The target is a DUF3106 domain-containing protein from Gammaproteobacteria.

Target sequence: MNITRHWLQCAVLSLALAFAVHAQEASPAQMPRWEQLSPAQREALSTPLRERWNQAAYEQRLRWLRQAERWQNLSPEDRKAARDGLRAYRKADPQTREKLRDVFQNLRNASPEQRAALREKWRSLSPEQRKRWLDAGGPGRASPPEQ

Starting design: MSEEERERRERNRRELIEDGEFLLEIIAAILKQSGVSKKDIGAFVSFVARMKKFSLELNFSDDDDDDDDDDDDSLSSFMSDFFSDLDFFVSFLP

A model of the two together, with the target as the first chain:
């Protein structure tokens, strides 16, 4: 099973770019491939990931392995779409990212019946009414706006 | 499997699909309200839709007969940990 190896290789490439920015004397055309790094360089690049892994709960570790497997099974086109989506999320300001997290949490905490009622109400509203609902905290946290 | 169980599984599957569409609608509305470009809205919504589809369809075999009463668990699990996993993966983008 190569899941952990593949994610480590992807993670290392991202971290190598960060280190390369700090050590600007090296040109991009001269940066070594992962396999050409010294053992000490590979260890240093891997340490932050290893620490996150070792501090994570068992269930979180399983989830990361499942996500790594999903990534490996994506077509090149789907991986590009995933990267584009991840970059869009990274570009969003922190307040927008927090609103997204809040909605996920509020809907998760709602019962299936509550979510169905919220869905029907949401779909009955105009875009302006939906905006007011979101401004107030959104479905699952705030009451829907009066019509 | 009993007819009651079949009906419950089918109802749960329909509700999962509808909940997923609802989630995508809200995500798009939040991003639009925050001034995110149409291109970036489309990119993120497509990504979430793809990850949710994998959670619902990848099922790892013919899992048409698992336990029974936890359709909320699969969507709840997706929603619960999605952003933790997302932050993990974003940190590895070039």
């Amino acid at each position: 099973m190569n899941i952990t190896r593949h994610w480590l290789q992807c993670a290392v490439l991202s971290l190598a770019l960060a280190f390369a920015v700090h050590a600007q004397e090296a040109s991009p055309a001269q940066m070594p491939r992962w396999e050409q790094l010294s053992p000490a360089q590979r260890e240093a690049l891997s340490t932050p990931l290893r620490e996150r892994w070792n501090q994570a709960a068992y269930e979180q570790r399983l989830r990361w392995l499942r996500q790594a497997e999903r990534w490996q099974n994506l077509s090149p086109e789907d991986r590009k779409a995933a990267r584009d989506g991840l970059r869009a999320y990274r570009k969003a300001d922190p307040q927008t990212r927090e609103k997204l997290r809040d909605v996920f949490q509020n809907l998760r905490n709602a019962s299936p019946e509550q979510r169905a009622a919220l869905r029907e109400k949401w779909r009955s509203l105009s875009p302006e009414q939906r905006k007011r609902w979101l401004d107030a905290g959104g479905p699952g946290r705030a009451s829907p706006p009066e019509q | 499997m009993s007819e009651e169980e079949r009906e419950r599984r089918e109802r749960n599957r329909r509700e999962l699909i509808e909940d997923g569409e609802f989630l995508l609608e809200i995500i798009a509305a939040i991003l639009k309200q925050s001034g995110v470009s149409k291109k970036d809205i489309g990119a993120f919504v497509s990504f979430v839709a793809r990850m949710k589809k994998f959670s619902l369809e990848l099922n790892f075999s013919d899992d048409d007969d698992d336990d029974d009463d936890d359709d909320d668990d699969s969507l709840s699990s997706f929603m619960s940990d999605f952003f933790s996993d997302l932050d993990f993966f974003v940190s590895f983008l070039p």

All structures and outcomes here are computed, and none has been tested experimentally.

The binder has 94 residues and sits against the target with three helices. Helix 1 runs past target W122, R119 and R123, helix 2 covers target G85 and L86, and helix 3 stretches from target R108 and F104 toward W64. This design is the first template, to which substitutions are applied.

## Variant 1

In S76N + L93Y + P94A, binder S76 starts against target R108, L93 against R83, L86, R87 and R90, and P94 with a backbone hydrogen bond to R90. Computed binding is about unchanged. N76 stays on R108, Y93 moves to target W71, and A94 adds L86, so new packing may simply replace old.

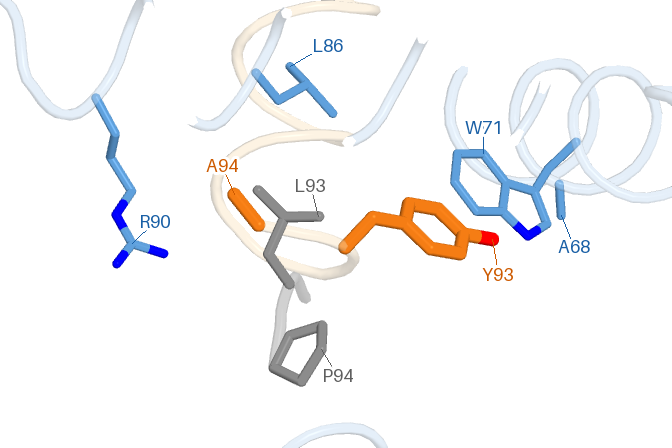
L93Y and P94A near target W71, L86 and R90, with old side chains gray, new ones orange and target residues blue. Only one of the repeated predictions is pictured each time, with dashes for its possible hydrogen bonds; the text counts only contacts that most of the models share.

## Variant 2

E18A + A43K + F83V alters binder E18, salt-bridged to target R123; A43, on D84; and F83, against target Y89, L100, R101 and F104. The prediction is roughly level. A18 loses the bridge, K43 stays on D84, and V83 keeps only F104. The lost contacts seem dispensable, unless the lysine compensates.

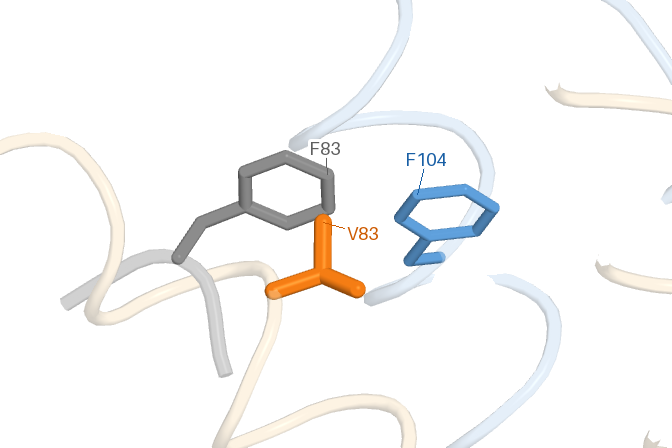
F83V beside target F104.

## Variant 3

Before D85T + F89Y + L93Y, binder D85 hydrogen-bonds to target Q60 and W64, F89 touches Q67 and L86, and L93 lies near R90. Computed binding goes up, and this becomes the template.

T85 rests on target Q67, Y89 reaches W71 while keeping L86, and the backbone of Y93 bonds to R90. Binder D81 also gains a salt bridge to target R70. Aromatic packing on tryptophan is a plausible benefit, though no substitution is tested alone.

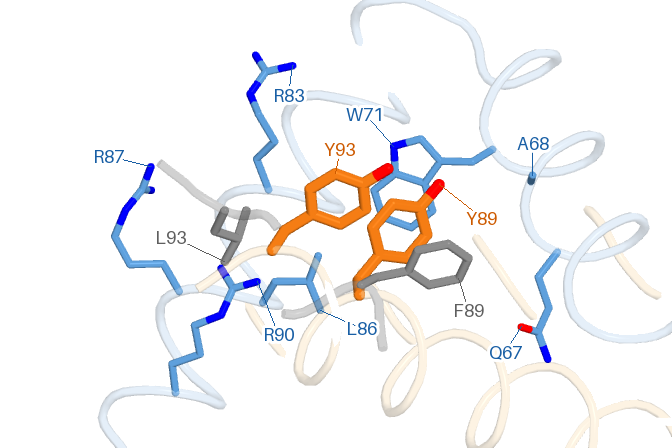
F89Y and L93Y among target Q67, W71, L86 and R90.

## Variant 4

S46E + F47M + M79A changes binder S46, which grazes target A81; F47, over A82, G85 and L86; and M79, against F104, L107 and R108. The variant comes out behind in the prediction. E46 and M47 keep the same neighbors, but A79 loses L107. Methionine may cover the small target residues less well than a flat ring, and alanine probably leaves space unfilled.

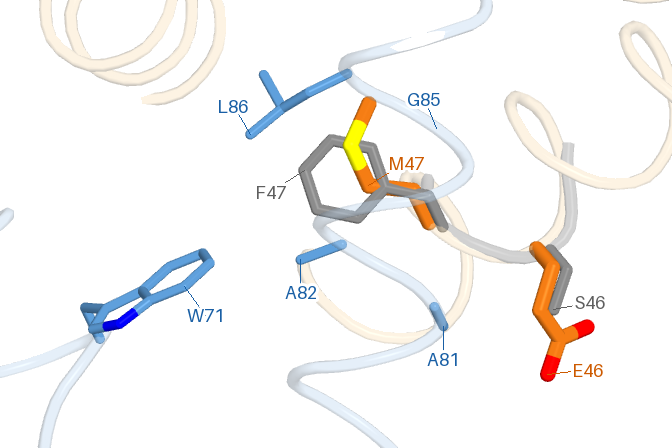
F47M and S46E near target A81, A82, G85 and L86.

## Variant 5

With S84T + F88L + F92Y, the binder replaces S84, backbone-bonded to target Q67; F88, on W64 and Q67; and F92, on L49, R52 and W64. It is a poorer predicted binder. The pose shifts: T84 has no stable partner, L88 only brushes R52, and Y92 moves to target L45 and P48. The phenylalanines may help seat helix 3 on W64.

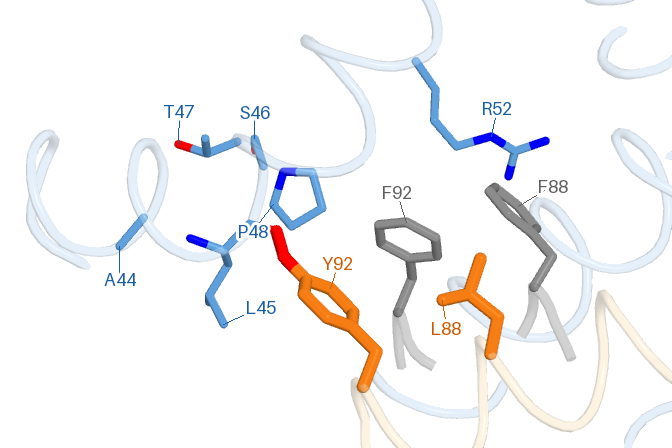
F92Y and F88L near target L45, P48 and R52.

## Variant 6

E18K + Y89F + F92N involves binder E18, by target R119 and R123; Y89, on W71 and L86; and F92, on L49, R52 and W64. Computed binding goes down. K18 puts positive charge near R119, N92 makes no lasting contact, and F89 instead meets target I3 and H6. Both repulsion and lost aromatic packing could contribute.

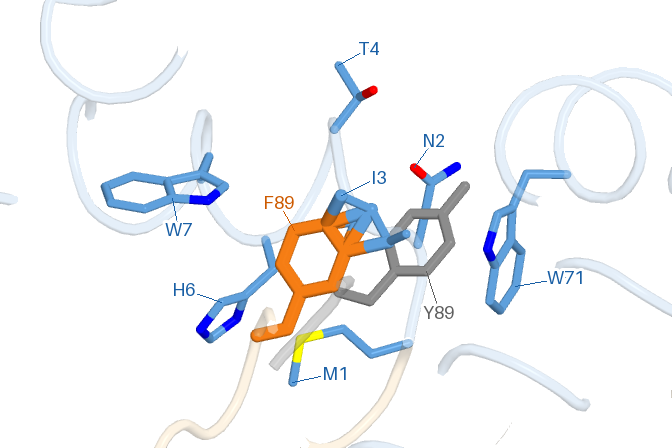
Y89F with target I3, H6 and W71.

## Variant 7

Q33L + A43K + L75P acts on binder Q33, hydrogen-bonded to target D135; A43, on D84; and L75, just reaching R115. The template stays ahead in the prediction. L33 still packs on target K131 and L134 but cannot make the hydrogen bond. K43 keeps D84, while P75 meets R115 and may disturb the start of helix 3.

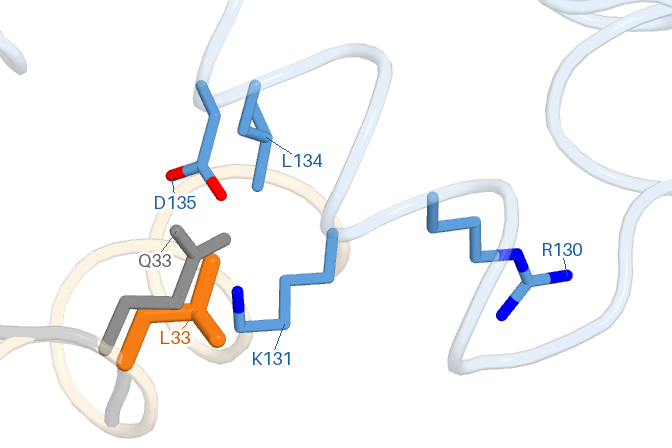
Q33L beside target K131, L134 and D135.

## Variant 8

Going into F22P + E25K + R50Q, binder F22 nestles among target L107, L118, R119, W122 and P139. Binder E25 bonds to W122 and R123, and R50 pairs with target E77 and D78. Computed binding goes down sharply.

P22 retains only R119, while K25 and Q50 lose their salt bridges. Proline in a helix, a vacated hydrophobic site and a reversed charge are all likely costs.

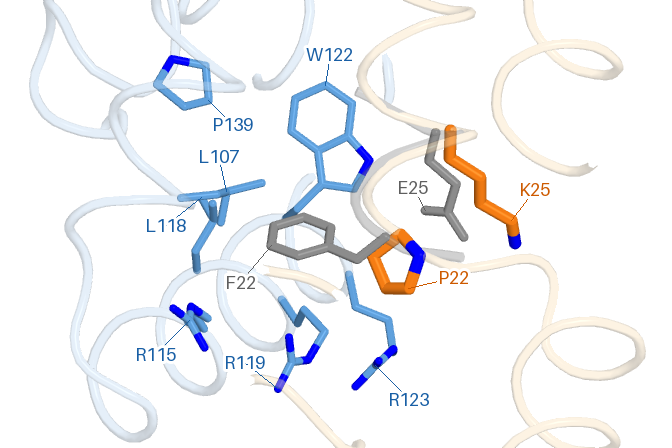
F22P and E25K near target L118, R119, W122 and R123.

## Variant 9

E18V + F47H + S84T replaces binder E18, paired with target R123; F47, over A82, G85 and L86; and S84, bonded to Q67. The result is a poorer predicted binder. V18 loses the salt bridge, T84 packs on R63 and Q67, and H47 loses L86. A smaller, polar ring may suit this nonpolar patch less well.

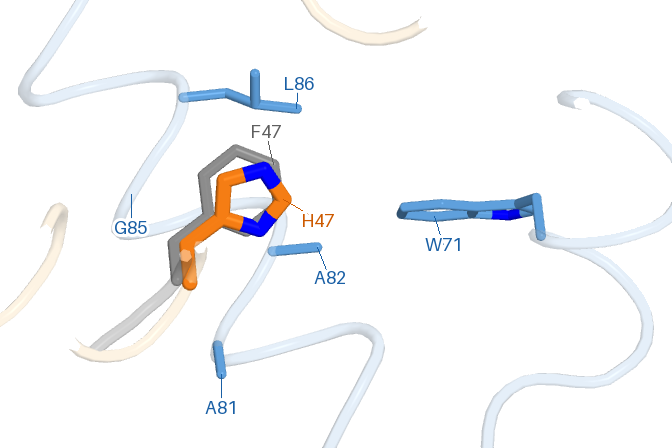
F47H near target A82, G85 and L86.

## Variant 10

In E18S + I27P + F92Y, binder E18 begins by target R119 and R123, I27 on L100 and F104, and F92 on L49, R52 and W64. This one comes out behind in the prediction. S18 hydrogen-bonds to R119 and R123, but P27 loses L100 and Y92 has no consistent contact. Proline probably also strains helix 1.

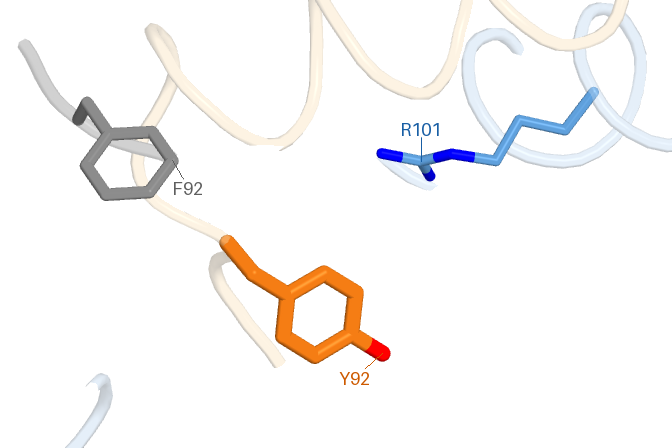
F92Y, with target R101 drawn.

## Variant 11

F82L + F83A + S91R alters binder F82 and F83, both on target F104, and S91, at the edge of R52. Computed binding goes down. L82 keeps F104, A83 loses touch with the target, and R91 brings like charge to R52. Since variant 2 tolerates valine at 83, that position may need some bulk without needing a ring.

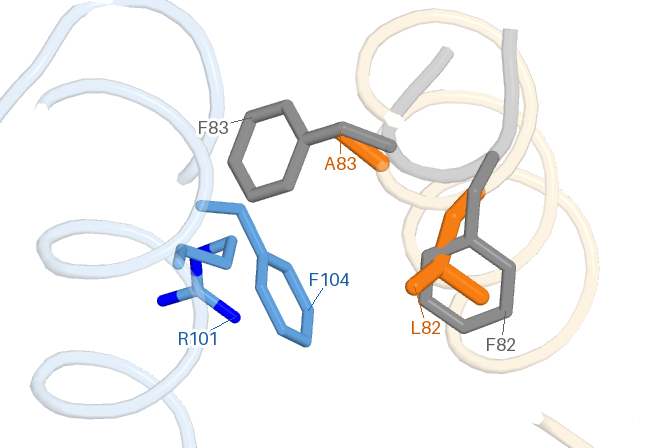
F83A and F82L near target R101 and F104.

## Variant 12

E25F + D40K + M79L changes binder E25, bonded to target W122 and R123; D40, salt-bridged to K91; and M79, on F104, L107 and R108. It is a much poorer predicted binder. L79 keeps those neighbors, whereas F25 and K40 scarcely reach the target. Removing acids that face basic residues is the likelier cause.

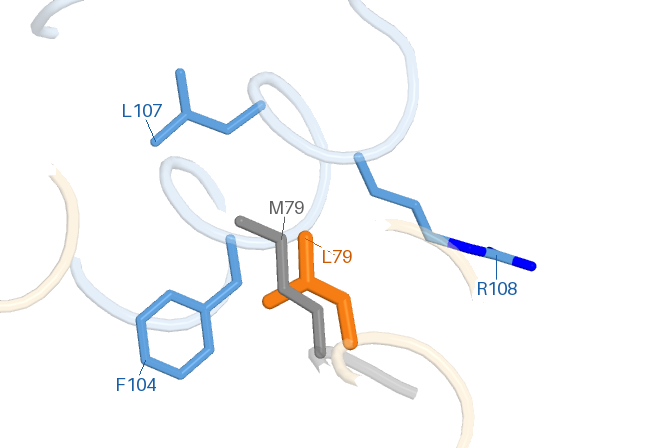
M79L against target F104, L107 and R108.

## Variant 13

For E18A + V90I + P94A, binder E18 starts by target R119 and R123, V90 touches target Y89, and P94 has no steady partner. The variant comes out ahead in the prediction and becomes the template.

A18 keeps R119 without the R123 bridge. I90 spans target L86, Y89 and R90, and A94 also reaches L86. The other two substitutions appeared earlier in neutral variants, so isoleucine's fuller packing is a tempting explanation, but it is not isolated.

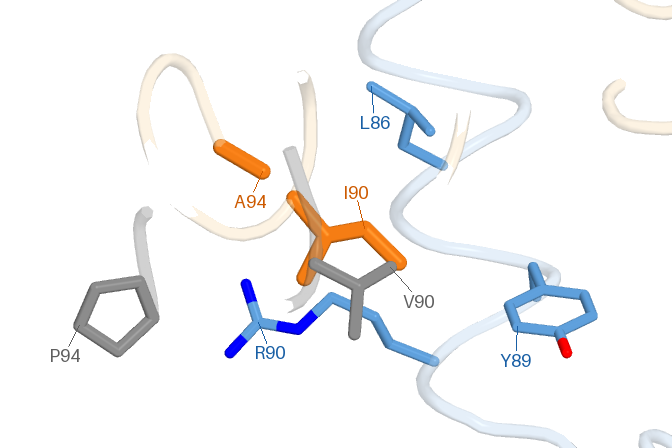
V90I and P94A against target L86, Y89 and R90.

## Variant 14

F47V + V48I + A94F replaces binder F47, over target A82, G85 and L86; V48, grazing F104; and A94, on L86. Computed binding goes down by a large margin. V47 loses L86, I48 makes no stable contact, and F94 moves to R90. Thinner coverage of target L86 may be responsible.

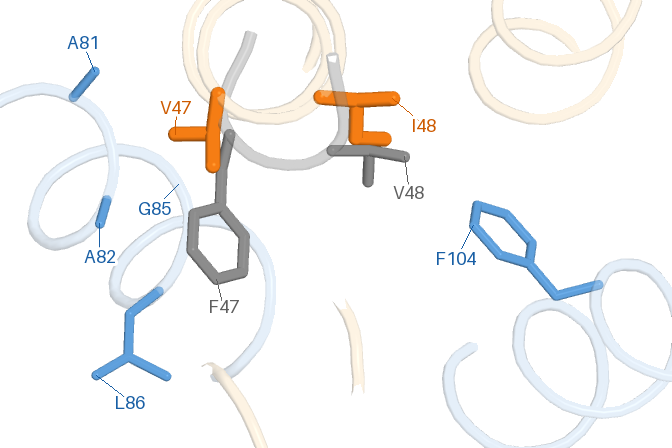
F47V and V48I near target A82, G85, L86 and F104.

## Variant 15

L16A + F88Y + Y89M involves binder L16, which has no steady target contact; F88, on target W64, Q67 and A68; and Y89, packed on W71 and hydrogen-bonded to the backbone of Q67 and W71. The prediction puts it behind the template. A16 remains out of contact, Y88 loses its packing, and M89 keeps W71 and L86 without the hydrogen bonds. A hydroxyl seems useful at 89 but unwelcome at 88.

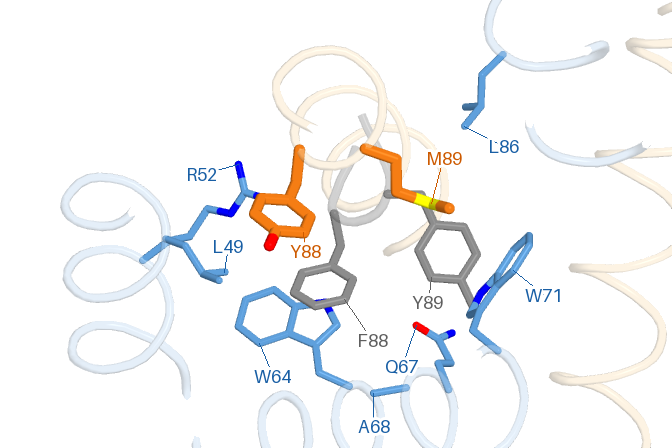
Y89M and F88Y near target W64, Q67, W71 and L86.

## The final design and the target's preferences

The best design is variant 13, carrying E18A + D85T + F89Y + V90I + L93Y + P94A. It is a far better predicted binder than the start, with a confidently modelled interface.

Final sequence: MSEEERERRERNRRELIADGEFLLEIIAAILKQSGVSKKDIGAFVSFVARMKKFSLELNFSDDDDDDDDDDDDSLSSFMSDFFSTLDFYISFYA

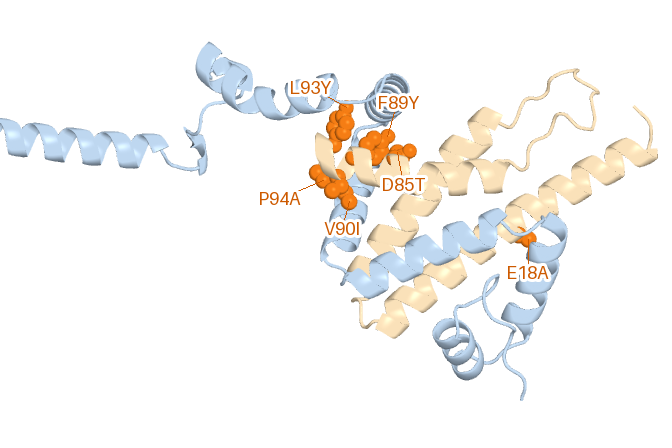
The final complex, with the target pale blue, the binder pale orange and substituted side chains as orange spheres.

Because substitutions come in groups, each positional preference is an inference. The predictions favor a broad hydrophobic surface: binder F22 by target W122, I27 and M79 on target F104, and F47 over target G85 and L86. Along helix 3, they favor phenylalanine at binder 88 and 92, tyrosine at 89 facing target W71, and isoleucine at 90 on target L86. The best design also has Y93 on W71 and a small A94.

Around that surface, they favor complementary polar groups: binder E25 with target R123, D40 with target K91, R50 with target D78, and Q33 with target D135. Binder 18 can give up its acid for alanine, and 83 tolerates valine.

The predictions disfavor prolines in the helices, positive charges facing the target's arginines and lysines, and replacing the phenylalanines at binder 47, 88 or 92, even with another aromatic residue.